A minibinder against an OmpR/PhoB-type domain protein

The target was an OmpR/PhoB-type domain-containing protein from Erwiniaceae, and the sequence used may represent only one domain of it. All structures and effects on binding described here were computed rather than measured, and may be mistaken.

Target sequence: MLSVEQCEKILDIENIHYGTFFNLDCQMNTLEIPCKKLTISLSETQKRLLICLTQKINNKRDIINIVWYENHQCVRDNNYHQLVFQLRALLQRNQLPTNILITVPYYGLKINEPLLRKIEAEALHHDPAPLASQNNVTDKDNKPSLKQWLLNAIR

Starting design: MSEAKRRYLLLILNFFEEEGEEALDELGNPENEGEKFGITLYIRELYEIYFEDNPDEKLEEIFERFKASEGNKEEMRKTAKELIRYVKSAL

The starting design, a helical minibinder of 91 residues, laid its first helix across target Phe85. Binder Tyr8, Leu11, Ile12 and Phe15 gathered around that ring, joined by Tyr42 from the third helix. Farther along, the interface turned polar. Binder Glu19 formed a salt bridge with target Arg88, and binder Glu22, in the second helix, formed another with target Lys60. A binder loop reached target Arg76 and Asn78. Each round tested mutations on the working design, meaning the best design found up to that point.

Round 1. The predicted affinity conferred by p.Glu26Ala trailed far behind that of the starting design. Binder Glu26, in the second helix, had rested against target Asp77, bringing two negative charges together. Alanine might have been expected to relieve the repulsion, yet the variant could not be placed reliably on the target. The contacts did not explain the loss, and Glu26 was retained.

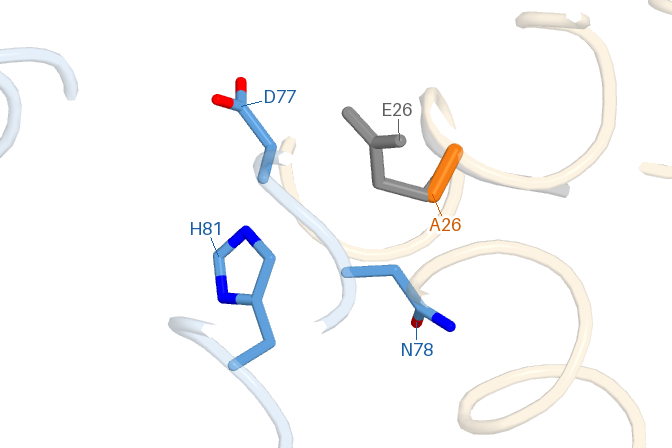
The p.Glu26Ala variant overlaid on the working design's pose, with the old side chain in gray, the new one in orange, and target Asp77, Asn78 and His81 in blue. Throughout, dashed lines are the polar contacts of just the one model drawn; the discussion ignores those that don't recur across predictions.

Round 2. When p.Gly38Glu was introduced, binding was predicted to weaken greatly. Binder Gly38 lay in a loop that only grazed target Asn78, and with glutamate there no dependable binding mode emerged. Glycine fits tight spaces and adopts backbone angles that other residues resist, so the loop may have needed its small size or its flexibility. The mutation was discarded.

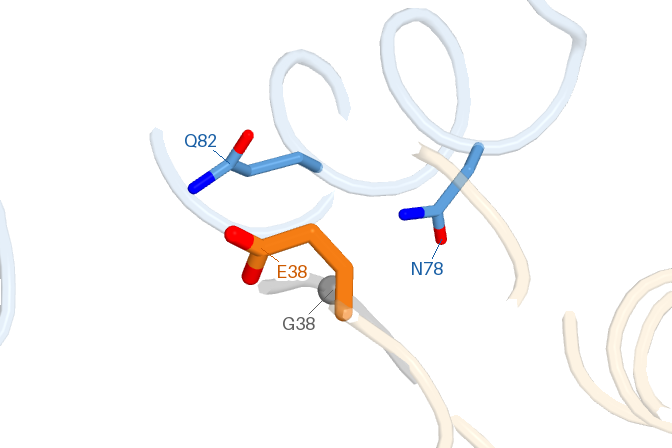
Target Asn78 and Gln82 beside p.Gly38Glu, overlaid on the working design's pose.

Round 3. As a result of p.Ala23Thr, computed affinity toward the target was lost. Binder Ala23, in the second helix, had made marginal contact with target His81, whereas the position of the threonine variant was uncertain. Threonine is polar and branches next to the backbone, which may have suited this helical site poorly. The working design kept alanine.

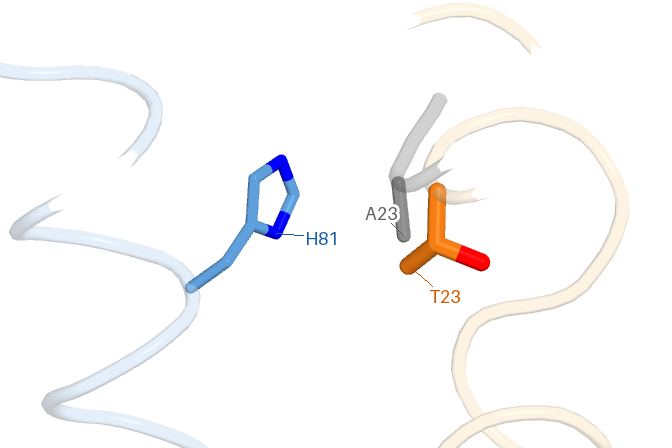
The site of p.Ala23Thr, with target His81.

Round 4. After p.Arg7Met, the binder was predicted to hold the target far more loosely than the working design did. Binder Arg7, in the first helix, had merely brushed target Gln92, yet replacing it left no well-defined complex. So slight a contact did not account for the result, although the loss of a positive charge may have mattered. Arginine stayed.

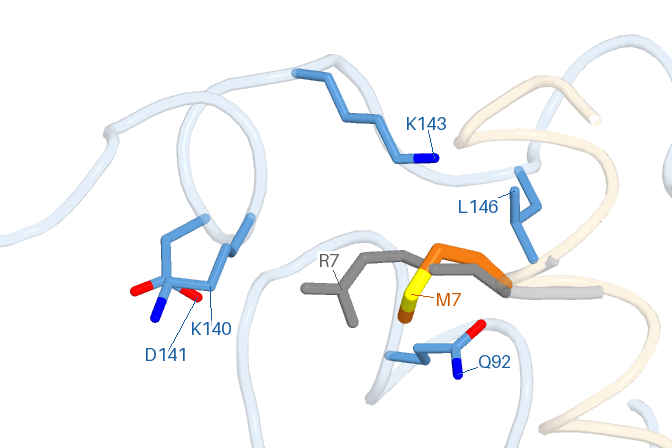
An overlay of p.Arg7Met on the working design's pose, with target Gln92, Lys140, Asp141, Lys143 and Leu146.

Round 5. For p.Tyr8Met, the modelled effect was unfavorable for binding. Binder Tyr8, in the first helix, had lain against two aromatic target residues, Phe85 and Trp149. The methionine variant had no trustworthy placement and was set aside. A flexible hydrophobic chain was apparently a poor substitute for a broad, rigid ring among these neighbors.

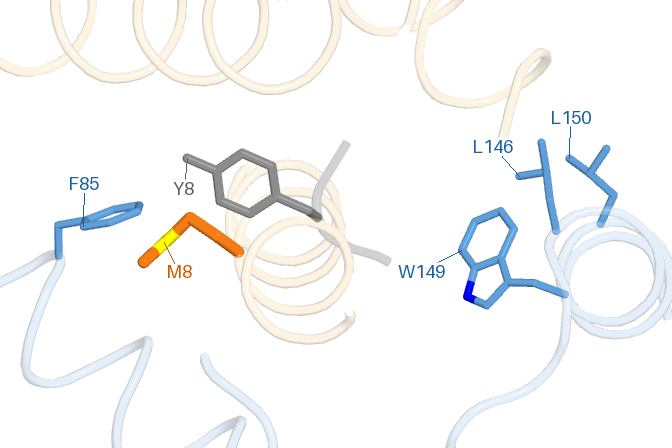
The site of p.Tyr8Met, with target Phe85, Leu146, Trp149 and Leu150.

Round 6. The affinity computed for p.Glu19Gln fell far below that of the working design. Binder Glu19, in the first helix, had paired with target Arg88 and formed hydrogen bonds to target His81 and Thr103. Glutamine has nearly the same shape and can still form hydrogen bonds, but it gave no reliable complex. The negative charge, and with it the salt bridge, was therefore probably the important feature. Glu19 was kept.

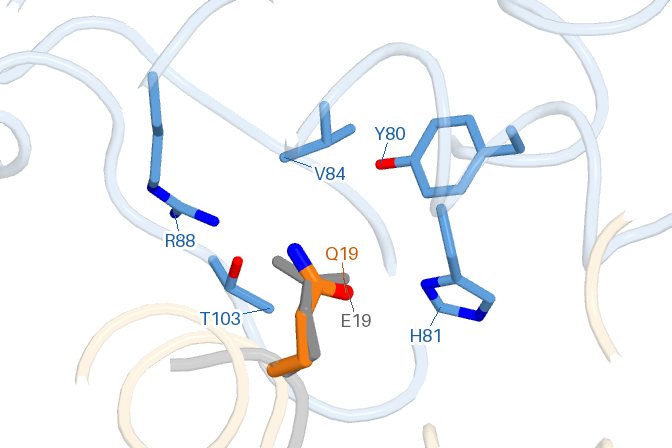
Target Tyr80, His81, Val84, Arg88 and Thr103 around p.Glu19Gln, overlaid on the working design's pose.

Round 7. When p.Tyr8Trp + p.Glu21Pro + p.Phe37Tyr was introduced, binding was predicted to stay about the same. Binder Trp8 preserved the contact with target Phe85 and met Ala89 and Leu151 in place of Trp149. In the second helix, binder Pro21 leaned on target Tyr106, which glutamate had scarcely reached. In the loop, binder Tyr37 gave up a faint contact with target Asn78. The result was consistent with an aromatic preference at position 8, though gains and losses could have cancelled. None of the three was carried forward.

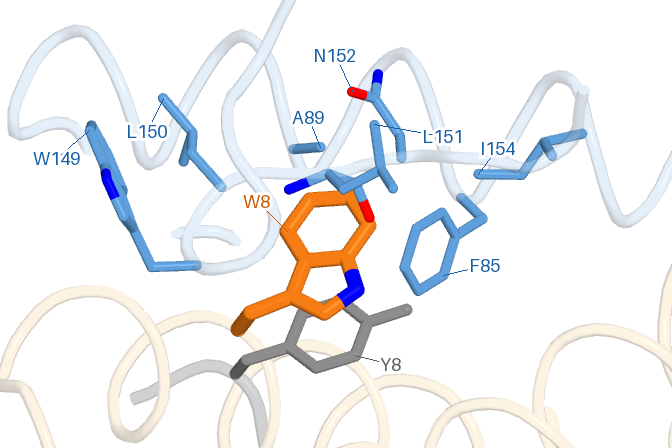
The site of p.Tyr8Trp, with target residues including Phe85, Ala89, Trp149 and Leu151.

Round 8. As a result of p.Glu18Gln, predicted affinity was gained. Binder Glu18, in the first helix, had rested against target Arg88 without forming a salt bridge. Glutamine maintained that contact and added a hydrogen bond to the arginine, while binder Glu22 gained a contact with target His81. The exchange that had been costly at position 19 thus helped one residue away, perhaps because Glu19 already supplied the countercharge for Arg88 and a neutral amide sat more comfortably beside the pair. This variant became the working design.

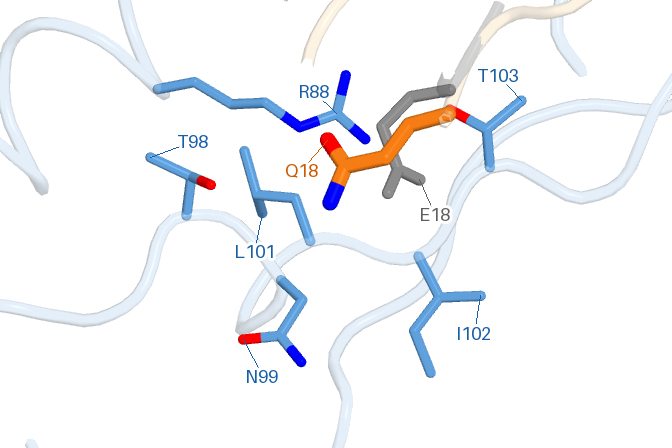
The site of p.Glu18Gln, with target residues including Arg88, Thr98 and Thr103.

Round 9. After p.Leu11Phe, the modelled hold on the target was much looser than that of the new working design. Binder Leu11, in the first helix, had nestled against Phe85, Arg88, Ala89 and Gln92 along one face of a target helix. With phenylalanine the binder found no settled position, possibly because the larger ring did not fit the interface as it was then arranged. Leucine remained.

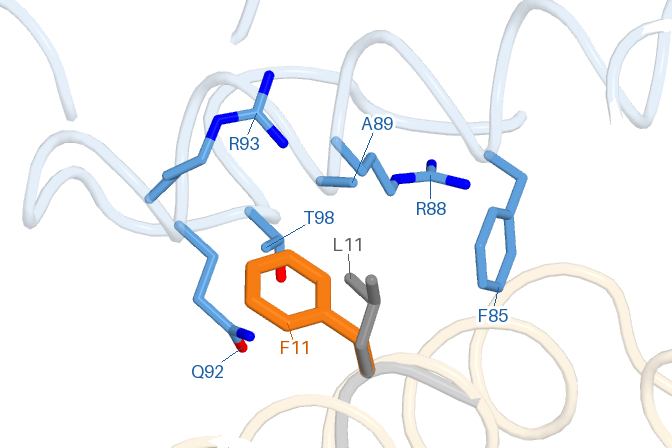
An overlay of p.Leu11Phe on the working design's pose, with target Phe85, Arg88, Ala89, Gln92, Arg93 and Thr98.

Round 10. For p.Leu11Glu, the predicted effect was strongly unfavorable for binding. Target Arg88 might have offered a partner for an acid, but no credible complex replaced the one that leucine had supported. Binder position 11 also faced target Phe85 and Ala89, and stripping water from a carboxylate to bury it against those nonpolar groups was probably too costly. The mutation was dropped.

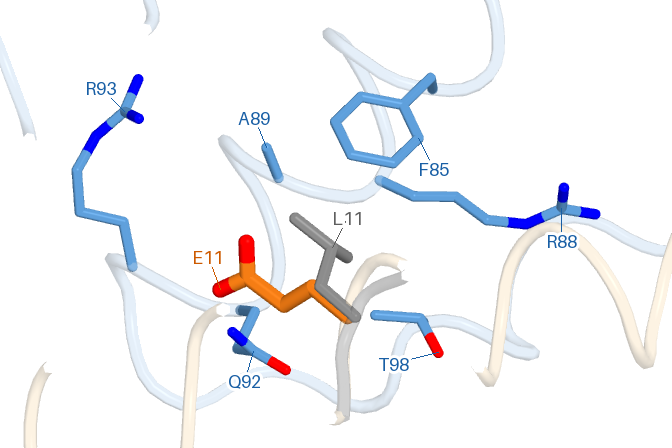
Target Phe85, Arg88, Ala89, Gln92, Arg93 and Thr98 around p.Leu11Glu, overlaid on the working design's pose.

Round 11. The predicted affinity conferred by p.Glu21Asp exceeded that of the working design. Like the glutamate before it, binder Asp21 only skimmed target Tyr106, but the binder as a whole shifted. Its Gln18 gained a hydrogen bond to target Thr98, while contacts from binder Tyr8 to target Leu150 and from binder Ile49 to target Trp149 disappeared. The local contact did not explain the benefit, which may have come indirectly from the repositioning. Asp21 joined Gln18 in the working design.

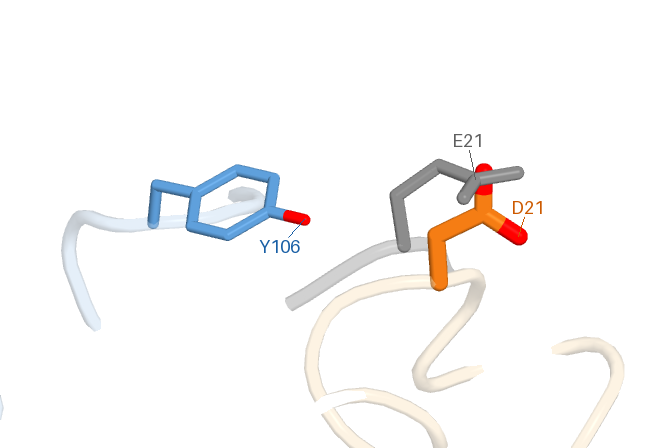
The site of p.Glu21Asp, with target Tyr106.

Round 12. When p.Leu11Asp + p.Glu22Asp + p.Phe37Lys was introduced, binding was predicted to weaken sharply. No dependable placement remained, and there were several possible causes. Binder Asp11 again put a charge against target Phe85 and Ala89. Binder Asp22 shortened the side chain that had reached target Lys60 and the backbone of Tyr106, and binder Lys37 removed a ring that by then lay against target Gln82. Round 10 made position 11 a likely contributor, but the effects could not be separated. All three were rejected.

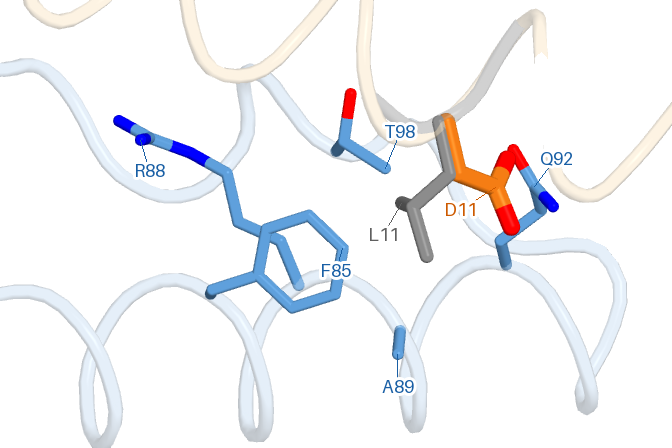
An overlay of p.Leu11Asp on the working design's pose, with target Phe85, Arg88, Ala89, Gln92 and Thr98.

Round 13. As a result of p.Asp21Phe, much of the computed affinity was lost. Binder Asp21 had been in light contact with target Tyr106, so aromatic stacking was conceivable, but the variant could not be positioned with confidence. Glutamate, aspartate and, in combination, proline had all been accommodated here. All three suit the opening turn of a helix better than phenylalanine does, suggesting that this position mainly served the binder's own structure. Aspartate was retained.

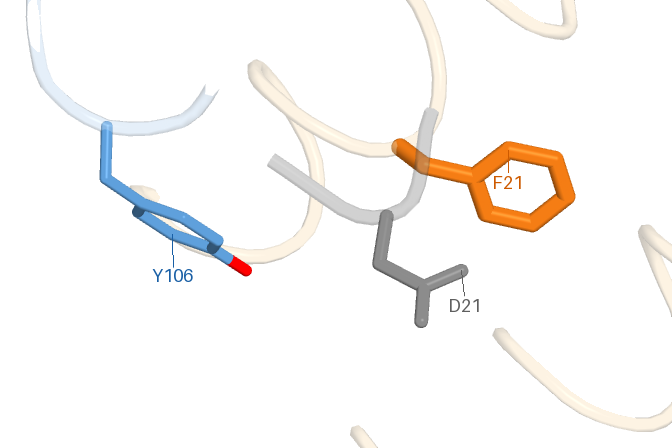
Target Tyr106 beside p.Asp21Phe, overlaid on the working design's pose.

Round 14. After p.Leu11Phe, now tested in the presence of Asp21, the binder was again predicted to hold far more loosely than the working design. Binder Leu11 had still contacted target Phe85, Arg88, Ala89 and Gln92, and phenylalanine once more left the binding mode unresolved. The shift in round 11 had apparently not been enough to accommodate the ring, and the working design was unchanged.

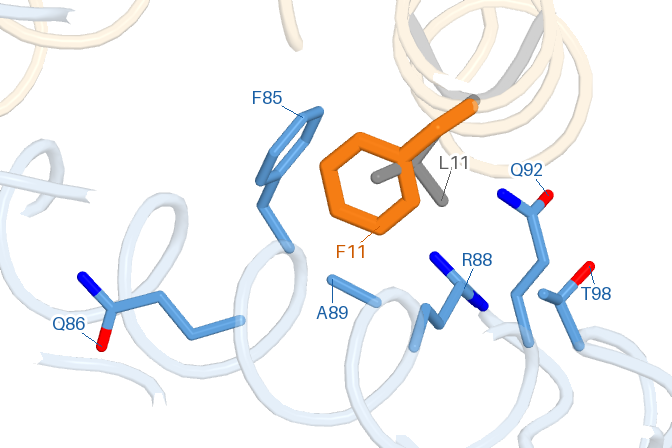
An overlay of p.Leu11Phe on the working design's pose, with target Phe85, Gln86, Arg88, Ala89, Gln92 and Thr98.

Round 15. For p.Ile12Val, the computed effect was roughly neutral for binding. Valine in the binder's first helix touched target Phe85 as isoleucine had, although a backbone hydrogen bond that by then linked binder Arg7 with target Gln92 was lost. The extra carbon of isoleucine seemed to contribute little. With no clear gain, Ile12 stayed.

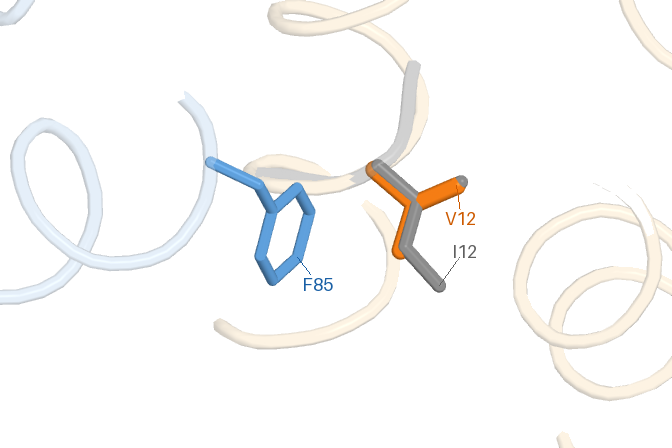
The site of p.Ile12Val, with target Phe85.

Round 16. The predicted affinity conferred by p.Leu11Phe + p.Asn14Glu + p.Ala23Leu surpassed that of the working design, and all three were adopted. Binder Phe11 kept every partner of leucine and also reached target Thr98. Binder Glu14, in the first helix, grazed target Gln92 and Thr98, where asparagine had made no lasting contact. Binder Leu23 settled against target His81, which alanine had hardly touched. Elsewhere, binder Phe15 gained contact with target Arg88, while the links from binder Arg7 to target Gln92 and from binder Phe37 to target Gln82 were lost. Because phenylalanine alone had twice been strongly disfavored, one or both companions probably allowed it to fit, but no single mutation could be credited.

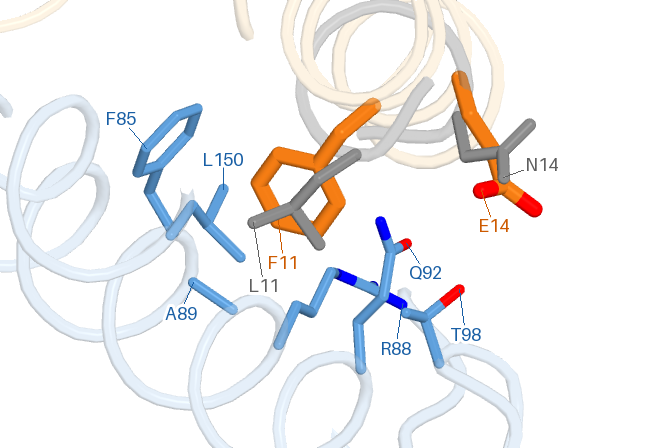
The sites of p.Leu11Phe + p.Asn14Glu, with target Phe85, Arg88, Ala89, Gln92, Thr98 and Leu150.

The best design overall came from round 16 and carried p.Leu11Phe + p.Asn14Glu + p.Glu18Gln + p.Glu21Asp + p.Ala23Leu. Its interface was modelled with confidence, and it was predicted to bind far better than the starting design.

Final design: MSEAKRRYLLFILEFFEQEGDELLDELGNPENEGEKFGITLYIRELYEIYFEDNPDEKLEEIFERFKASEGNKEEMRKTAKELIRYVKSAL

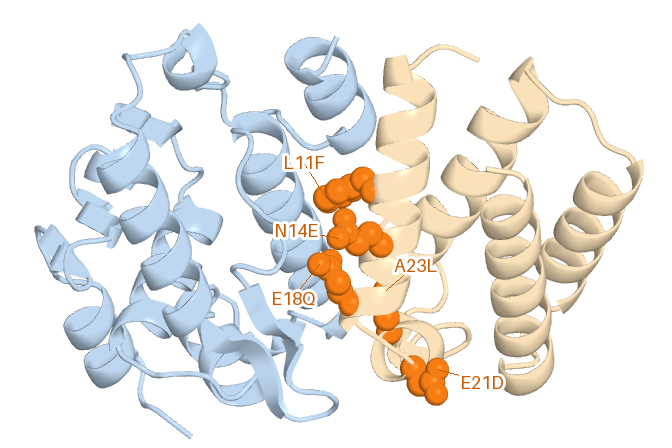
The whole final complex, with the target in pale blue, the binder in pale orange, and side chains that differ from the start as orange spheres.

The predictions favored a binder that enclosed target Phe85 with hydrophobic side chains at positions 8, 11, 12, 15 and 42. Position 8 appeared to prefer an aromatic ring to methionine, and position 12 accepted isoleucine or valine. Position 11 took leucine, but accepted phenylalanine only when Glu14 and Leu23 came with it, the latter lying against target His81.

Beside this patch, the predictions favored specific polar partners. These were a charged Glu19 for target Arg88, a neutral Gln18 for target Arg88 and Thr98, and Glu22 for target Lys60 and the Tyr106 backbone, though the last was never tested alone. Aspartate was preferred at binder position 21. The changes to avoid in the binder were an acid at 11, loss of the charge at 19, phenylalanine at 21 and threonine at 23. The predictions also favored keeping binder Arg7, Glu26 and Gly38, whose contacts looked slight or even repulsive, but whose tested replacements each carried a large cost in computed binding.